User: My target is translation machinery-associated protein 16: MPKTLEKARKAIAKKRGGAIEALHAKSRDSRRLHKAQVRDDRLEKMSEARRKRDQPLITRIAFFQEATRENENKPLELSAIQKKIAEFCHQHDEEYHEMKRARRQGRPPSAREDLLRMKMEALHKEERDGFYLPDLTNEKTTEMLDRWDGNWAFLTNLTWVKIQSSGRSAPASFPPQTN

My starting design is a 63-residue minibinder: QSENDEINFNFAKRFQYLINKFLEILEELKSGSFNEESAKELKQLMKAAEQVIKEYKEAKAAQ

Predicted starting complex, target first:
């Protein structure tokens, strides 16, 4: 629900608390509410869109924060990191295969199935070619990650790497490349 | 010399990221999308920027 529309509804409701205002406010309040709705329909909520855009990386890093906490916030060995990367990259495999198996033969995939497949395949490709994550072999990184409260701003303060399924690791910059 | 260029480049990318976020939040304020969560994000952004500057100074001092 757009927040601008909700604010308009609350403001109108407060005005209607007065008995005298109700007689004339109906026509005026209806026009103001309609204007607010039209404006909200044309304008996306920028803060919601921004937070939606930020969420995938936040979710990814929260997964690795938990992985380091499972290791008493100590640095992880490369093999343990690769195991966690595999867990993250294959998290959708079972759901996708169940959807594919349940679909009648000869029928095209649903939009939901297609989106899941694309997401799954993108993660598999990143796992092979270089998975972007904090450098969990670095003690400073694991200490900072433990203190991280899920905000996007402090992600720039982490040390970043890309790790291939071969085990090859290379430094990476922040922010990640987005195209 | 090339190590120093890499430090400056990485600092610039990190700081540019924070500047771009700040500009987005300013547009949210102008559009009426700014709320209490936005205010918290600004506070965290300022703290993160201070940390980036501190790390840059430390990296330059170590050269």
């Amino acid at each position: 629900m757009p927040k601008t529309l909700e604010k308009a509804r609350k403001a109108i409701a407060k005005k209607r608390g007065g008995a005298i205002e109700a007689l004339h406010a109906k026509s005026r309040d209806s026009r103001r509410l309609h204007k607010a709705q039209v404006r909200d329909d044309r304008l996306e909520k920028m803060s919601e869109a921004r937070r939606k855009r930020d969420q995938p990386l936040i979710t990814r890093i929260a997964f690795f924060q938990e992985a380091t906490r499972e290791n008493e916030n100590k640095p992880l060995e490369l093999s343990a990191i690769q195991k966690k990367i595999a867990e993250f990259c294959h998290q959708h495999d079972e759901e996708y295969h169940e959807m594919k198996r349940a679909r009648r033969q000869g029928r095209p995939p649903s939009a939901r199935e297609d989106l899941l497949r694309m997401k799954m395949e993108a993660l598999h490709k990143e796992e092979r070619d270089g998975f972007y994550l904090p450098d969990l072999t670095n003690e400073k990184t694991t200490e900072m990650l433990d203190r991280w409260d899920g905000n996007w701003a402090f992600l720039t303060n982490l040390t970043w790497v890309k790790i291939q399924s071969s085990g090859r690791s290379a430094p990476a910059s922040f922010p990640p490349q987005t195209n | 010399q090339s190590e120093n260029d890499e430090i400056n480049f990485n600092f610039a990318k990190r700081f540019q990221y924070l500047i771009n976020k700040f500009l987005e939040i300013l547009e949210e304020l102008k559009s009426g999308s700014f709320n209490e969560e936005s205010a918290k994000e600004l506070k965290q952004l300022m703290k993160a920027a201070e940390q980036v500057i501190k790390e840059y100074k430390e990296a330059k001092a170590a050269q």

Where does it sit?

Advisor: Two binder helices lie against a mostly helical site. The target offers a charged stretch including Arg50, Arg51, Arg53 and Asp54, a patch from Trp152 to Asn157, and a loop bearing Ser173, Phe174 and Pro175. All structures and binding outcomes here are computed, not measured.

User: What happens on swapping the binder's arginine 14 to asparagine and valine 52 to leucine?

Advisor: Arg14 hydrogen-bonds to target Thr156 and Asn157, which Val52 only grazes. The variant is predicted to bind worse. Asn14 keeps the bond to Thr156's backbone but loses the others, perhaps through shorter reach, while Leu52 remains peripheral.

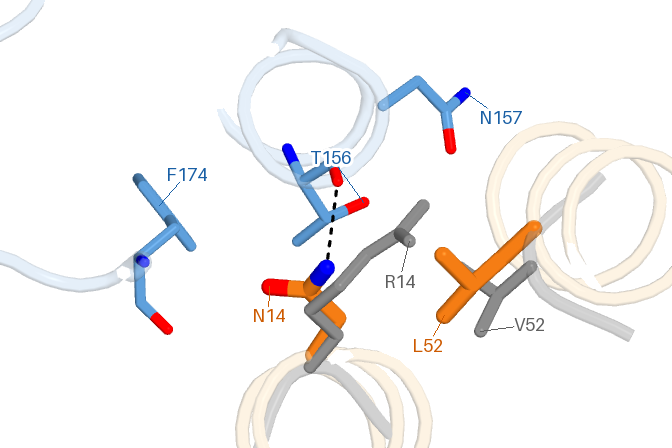
Arginine 14 to asparagine and valine 52 to leucine, with old side chains gray, new ones orange, and target Thr156, Asn157 and Phe174 blue. Throughout, dashed lines are the polar contacts of just the one model drawn; the text follows the consensus of the predictions, so the two can differ.

User: And glutamate 28 to asparagine with lysine 47 to arginine?

Advisor: Glu28 forms a salt bridge with target Arg50, and Lys47 rests against target Phe154. Predicted binding is far worse, with no reliable placement of the binder. Losing the charge pair may contribute.

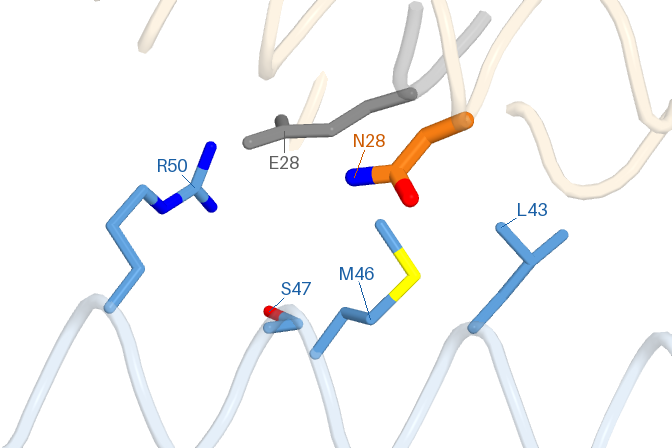
Glutamate 28 to asparagine, near target Met46, Ser47 and Arg50.

User: What about asparagine 10 to aspartate and glutamate 55 to glutamine?

Advisor: Asn10 brushes target Ser173, and Glu55 brushes target Asn157. This variant is predicted to bind better and becomes the baseline. Asp10 stays marginal, but Gln55 hydrogen-bonds to Asn157's backbone. The binder's Ala48 backbone also bonds to Asn157, while Arg14 gives up some bonds. A neutral amide may suit this patch, though neither swap is tested alone.

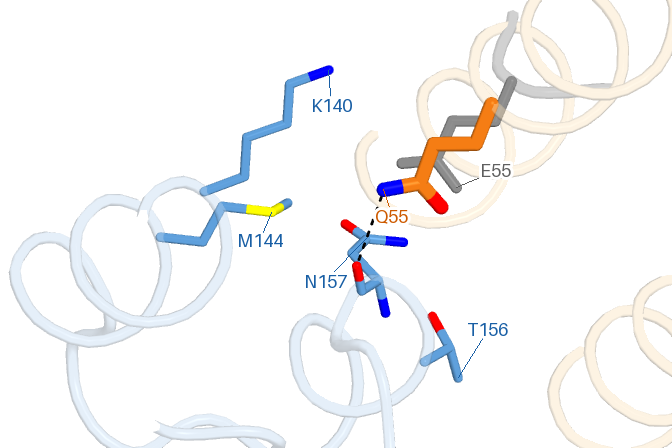
Glutamate 55 to glutamine, near target Lys140 and Asn157.

User: Glutamate 24 to serine, glutamate 41 to aspartate and glutamine 51 to threonine?

Advisor: Glu24 pairs with target Arg53, Glu41 engages target Arg50, Arg51 and Trp152, and Gln51 touches target Asn157. The prediction is far worse binding. Ser24 loses its salt bridge, while Asp41 keeps its bridges but loses the hydrogen bond to Trp152. Both charge and reach may matter.

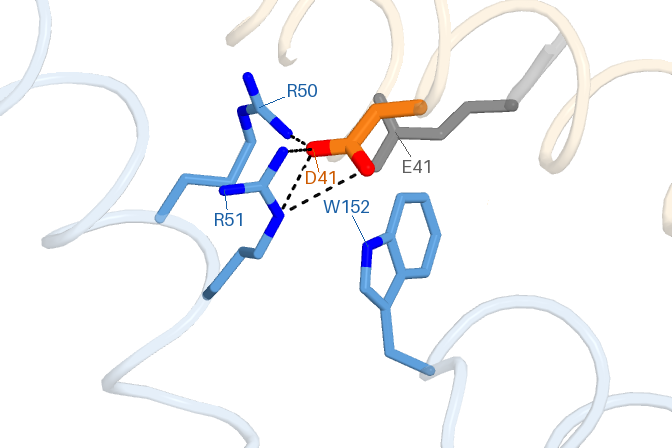
Glutamate 41 to aspartate, with target Arg50, Arg51 and Trp152.

User: Serine 33 to alanine, glutamate 37 to glutamine and valine 52 to threonine?

Advisor: Ser33 hydrogen-bonds to target Met46 and Ser47, Glu37 leans on target Arg51, and Val52 makes little contact. Predicted binding is about the same, so the baseline stays. Ala33 meets target Leu43, Gln37 keeps its contact, and Thr52 bonds to target Asn157, possibly offsetting the lost bonds.

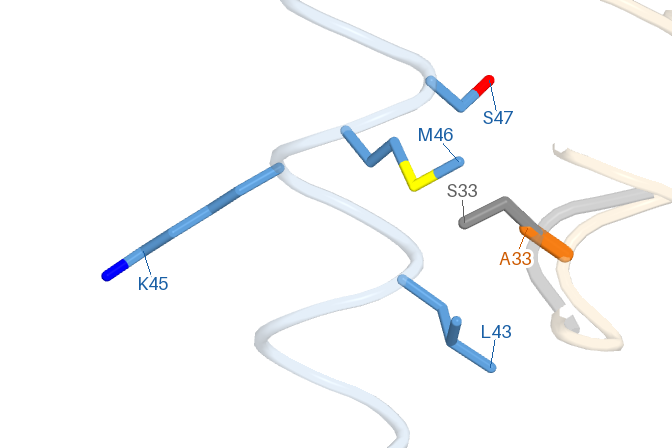
Serine 33 to alanine, beside target Leu43, Met46 and Ser47.

User: How about leucine 18 to proline, glutamate 28 to glutamine and glutamate 41 to arginine?

Advisor: Leu18 touches target Thr156, and both glutamates pair with target Arg50. The variant is predicted to bind far worse, and its position is uncertain. Proline may disrupt the first helix, and Arg41 would face positive charges.

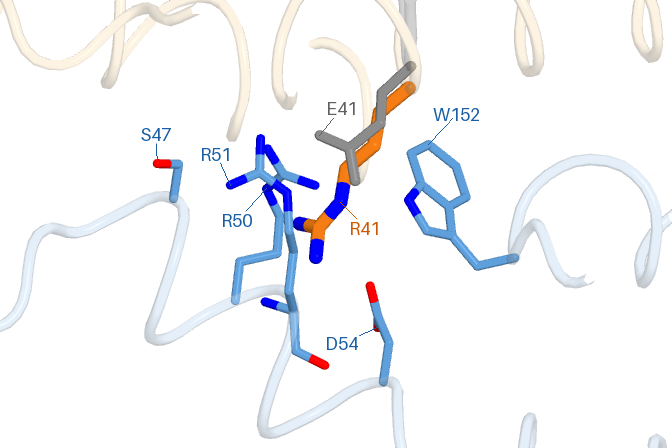
Glutamate 41 to arginine, overlaid on the baseline pose by target Arg50 and Arg51.

User: Glutamate 37 to glutamine, glutamine 44 to asparagine and alanine 48 to serine?

Advisor: Glu37 contacts target Arg51, Gln44 target Asp149 and Asn151, and Ala48 target Ala153 and Asn157. Better binding is predicted, and all three swaps join the baseline. Ser48 adds hydrogen bonds to Asn157 and the backbone of target Ala153 and Phe154. Gln37 keeps its contact, and Asn44 loses the Asp149 bond. A small hydroxyl satisfying nearby backbone groups is a plausible reason, though its effect is not isolated.

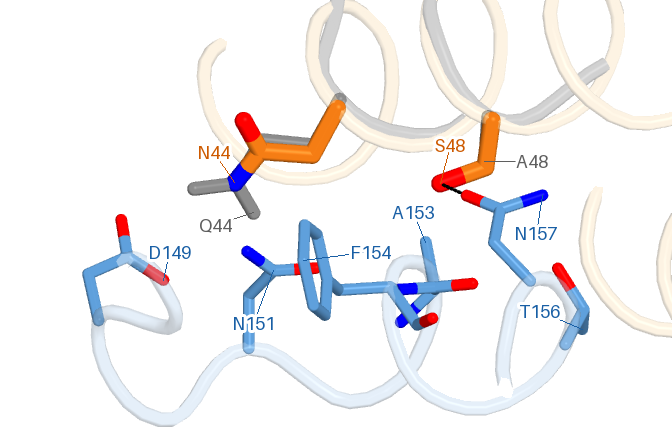
Alanine 48 to serine and glutamine 44 to asparagine, with target Asn151, Ala153, Phe154 and Asn157.

User: Arginine 14 to lysine with glutamate 41 to leucine?

Advisor: Arg14 now bonds to the backbone of target Thr156 and Leu158, while Glu41 bridges target Arg50 and Arg51. Modelled binding is far worse, without a dependable pose. Leucine cannot form salt bridges and lysine offers fewer hydrogen-bond donors, so either could be responsible.

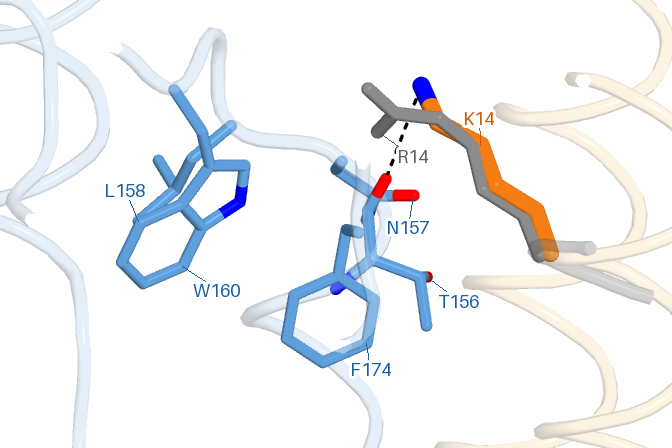
Arginine 14 to lysine, near target Thr156, Leu158 and Phe174.

User: And lysine 13 to glutamate with arginine 14 to lysine?

Advisor: Lys13 contacts target Ser173 and Pro175, and Arg14 lies against target Phe174 besides making its backbone bonds. This pair is predicted to bind far worse, leaving the contacts unresolved. The charge reversal or the loss of arginine's branched tip may be the cause.

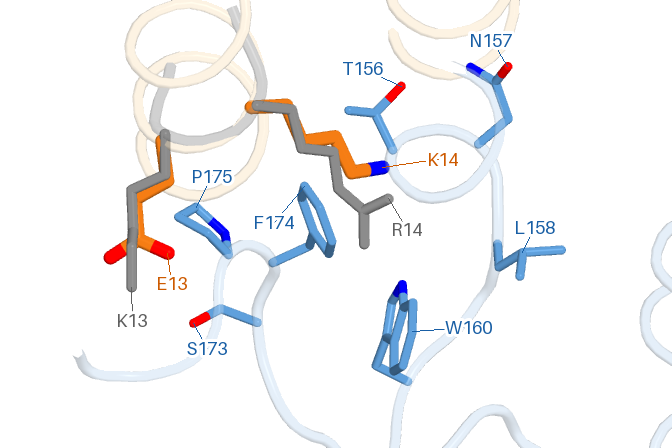
Lysine 13 to glutamate and arginine 14 to lysine, overlaid on the baseline pose near target Ser173 and Phe174.

User: Lysine 13 to asparagine and leucine 26 to methionine?

Advisor: Lys13 hydrogen-bonds to target Ser173, while Leu26 has no lasting target contact. Predicted binding hardly changes, and neither swap is kept. Asn13 only skims the target loop and Met26 stays off the interface, suggesting that the Ser173 bond is dispensable.

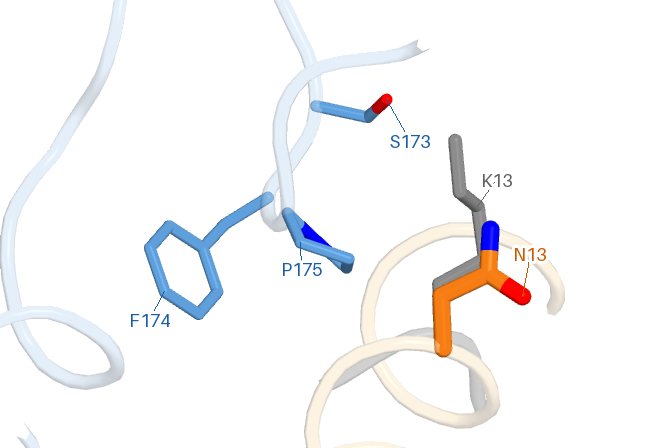
Lysine 13 to asparagine, beside target Ser173, Phe174 and Pro175.

User: What of glutamate 28 to glutamine and glutamine 37 to asparagine?

Advisor: Glu28 engages target Ser47 and Arg50, and Gln37 touches target Arg51. The variant is expected to bind far worse. Neither new residue holds a target contact, and the binder's Arg14 and Glu24 lose contacts too. The Glu28 salt bridge may help position the whole helix.

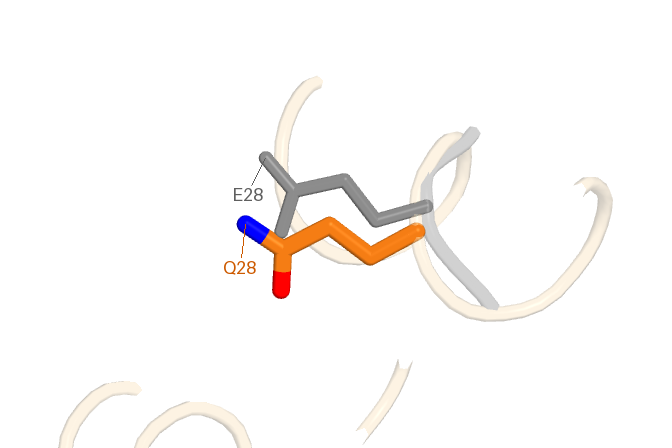
Glutamate 28 to glutamine, with the old binder laid onto the new pose and no target residue close enough to draw.

User: Leucine 45 to isoleucine and valine 52 to asparagine?

Advisor: Leu45 sits against target Trp152, and Val52 grazes target Thr156 and Asn157. Binding is predicted to be similar, so the baseline holds. Ile45 preserves the nonpolar contact and Asn52 bonds to Thr156, but the binder's Arg14 and Ile25 lose contacts, perhaps cancelling any gain.

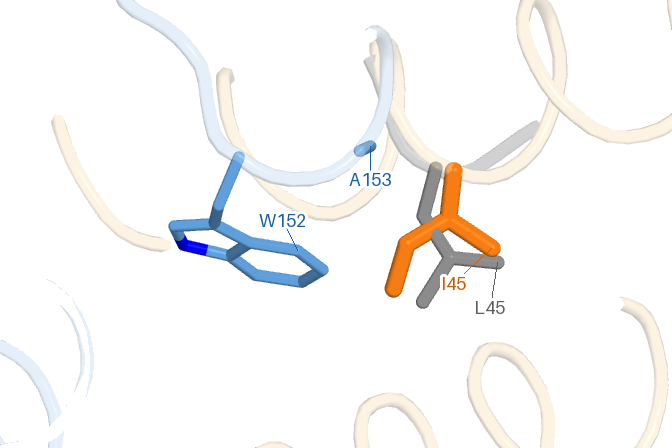
Leucine 45 to isoleucine, with target Trp152 and Ala153.

User: Lysine 13 to glutamate, arginine 14 to phenylalanine and glutamate 24 to lysine?

Advisor: The original residues engage target Ser173, the Thr156 and Leu158 backbone, and Arg53, respectively. Far worse binding is predicted, with no trustworthy arrangement. Phenylalanine cannot supply arginine's hydrogen bonds, and Lys24 probably repels Arg53.

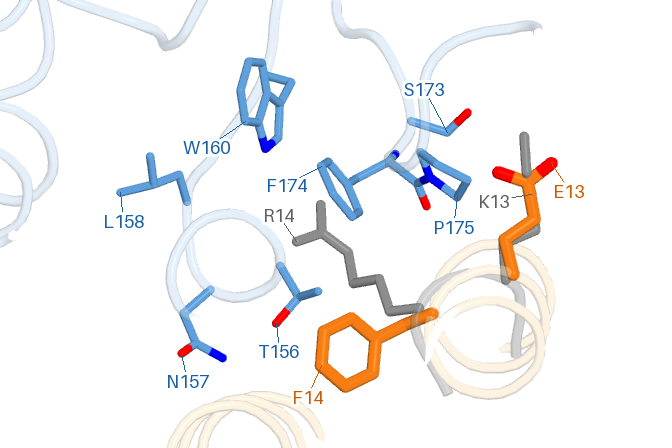
Arginine 14 to phenylalanine and lysine 13 to glutamate, overlaid on the baseline pose near target Thr156 and Ser173.

User: Aspartate 10 to glutamate, lysine 21 to arginine and serine 48 to glycine?

Advisor: Asp10 skims the target loop, Lys21 pairs with target Asp54, and Ser48 bonds to target Ala153, Phe154 and Asn157. This variant is predicted to bind far worse and cannot be placed reliably. Glycine removes the hydroxyl and may loosen the helix, while Arg21 might fit poorly beside target Arg53.

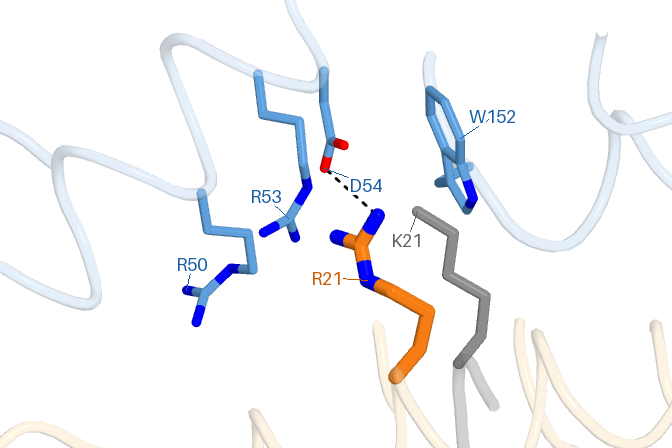
Lysine 21 to arginine, among target Arg50, Arg53, Asp54 and Trp152.

User: Serine 33 to alanine with leucine 45 to isoleucine?

Advisor: In this baseline Ser33 touches target Leu43, and Leu45 touches target Trp152. Predicted binding is essentially unchanged, and the baseline remains. Both replacements keep those contacts, which probably explains the tolerance.

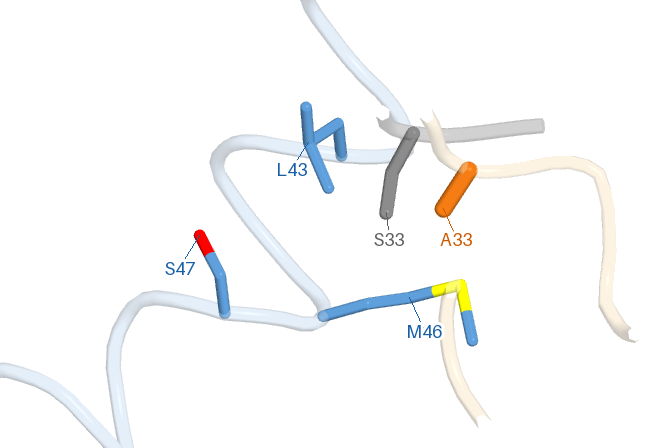
Serine 33 to alanine, near target Leu43, Met46 and Ser47.

User: Lysine 13 to valine and tyrosine 17 to tryptophan?

Advisor: Lys13 meets the target loop, and Tyr17 nestles among target Trp152, Thr156, Phe174 and Pro175. Computed binding is far worse, with no clear pose. Since position 13 tolerates asparagine, crowding by the larger ring is a reasonable guess, though valine also suits helices poorly.

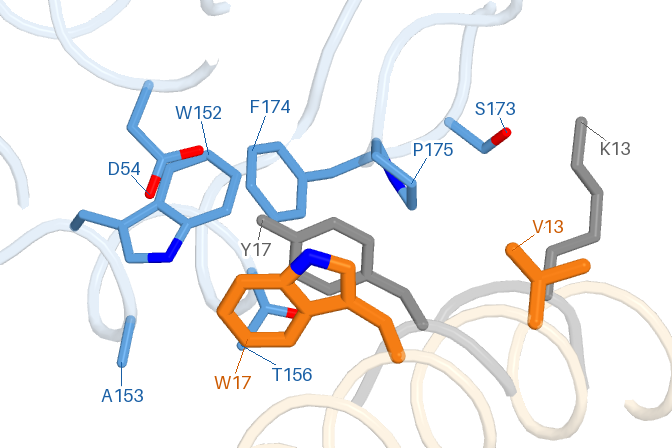
Tyrosine 17 to tryptophan and lysine 13 to valine, with target Trp152, Phe174 and Pro175.

User: Arginine 14 to glutamate and glutamate 41 to lysine?

Advisor: Arg14 donates hydrogen bonds to the target backbone, and Glu41 pairs with target Arg50 and Arg51. The variant is predicted to bind far worse, with its contacts uncertain. Both reversals probably replace attraction with repulsion.

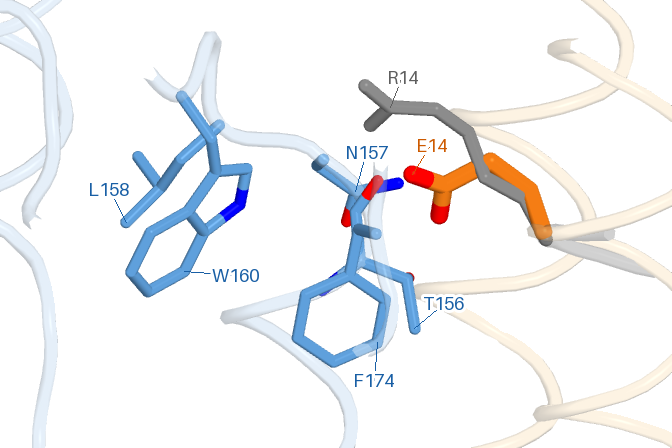
Arginine 14 to glutamate, overlaid on the baseline pose near target Thr156 and Leu158.

User: Which design comes out best, and what does this target want?

Advisor: The best predicted binder carries Asp10, Gln37, Asn44, Ser48 and Gln55: QSENDEINFDFAKRFQYLINKFLEILEELKSGSFNEQSAKELKNLMKSAEQVIKQYKEAKAAQ

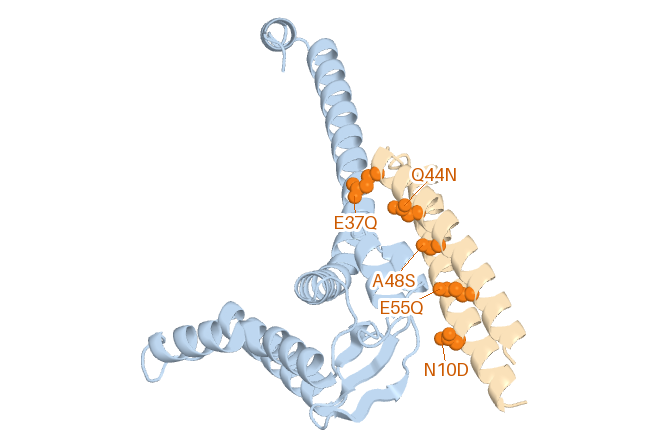
The final complex, with the target pale blue, the binder pale orange and side chains that differ from the start as orange spheres.

The predictions favor glutamates at binder positions 24, 28 and 41 facing the target's arginines, and Lys21 opposite target Asp54. The binder's Tyr17, Ile25 and Leu45 give target Trp152 a largely nonpolar cover. They also favor hydrogen-bond donors toward the target backbone from Ala153 to Leu158: arginine at 14, serine at 48 and glutamine at 55.

Binder positions 33 and 45 tolerate conservative swaps. The changes to avoid are those seen in variants predicted to bind worse, chiefly neutralizing or reversing the three glutamates, replacing Arg14, enlarging Tyr17, or putting proline or glycine in the helices. Because every variant combines swaps, these single-position preferences remain inferences.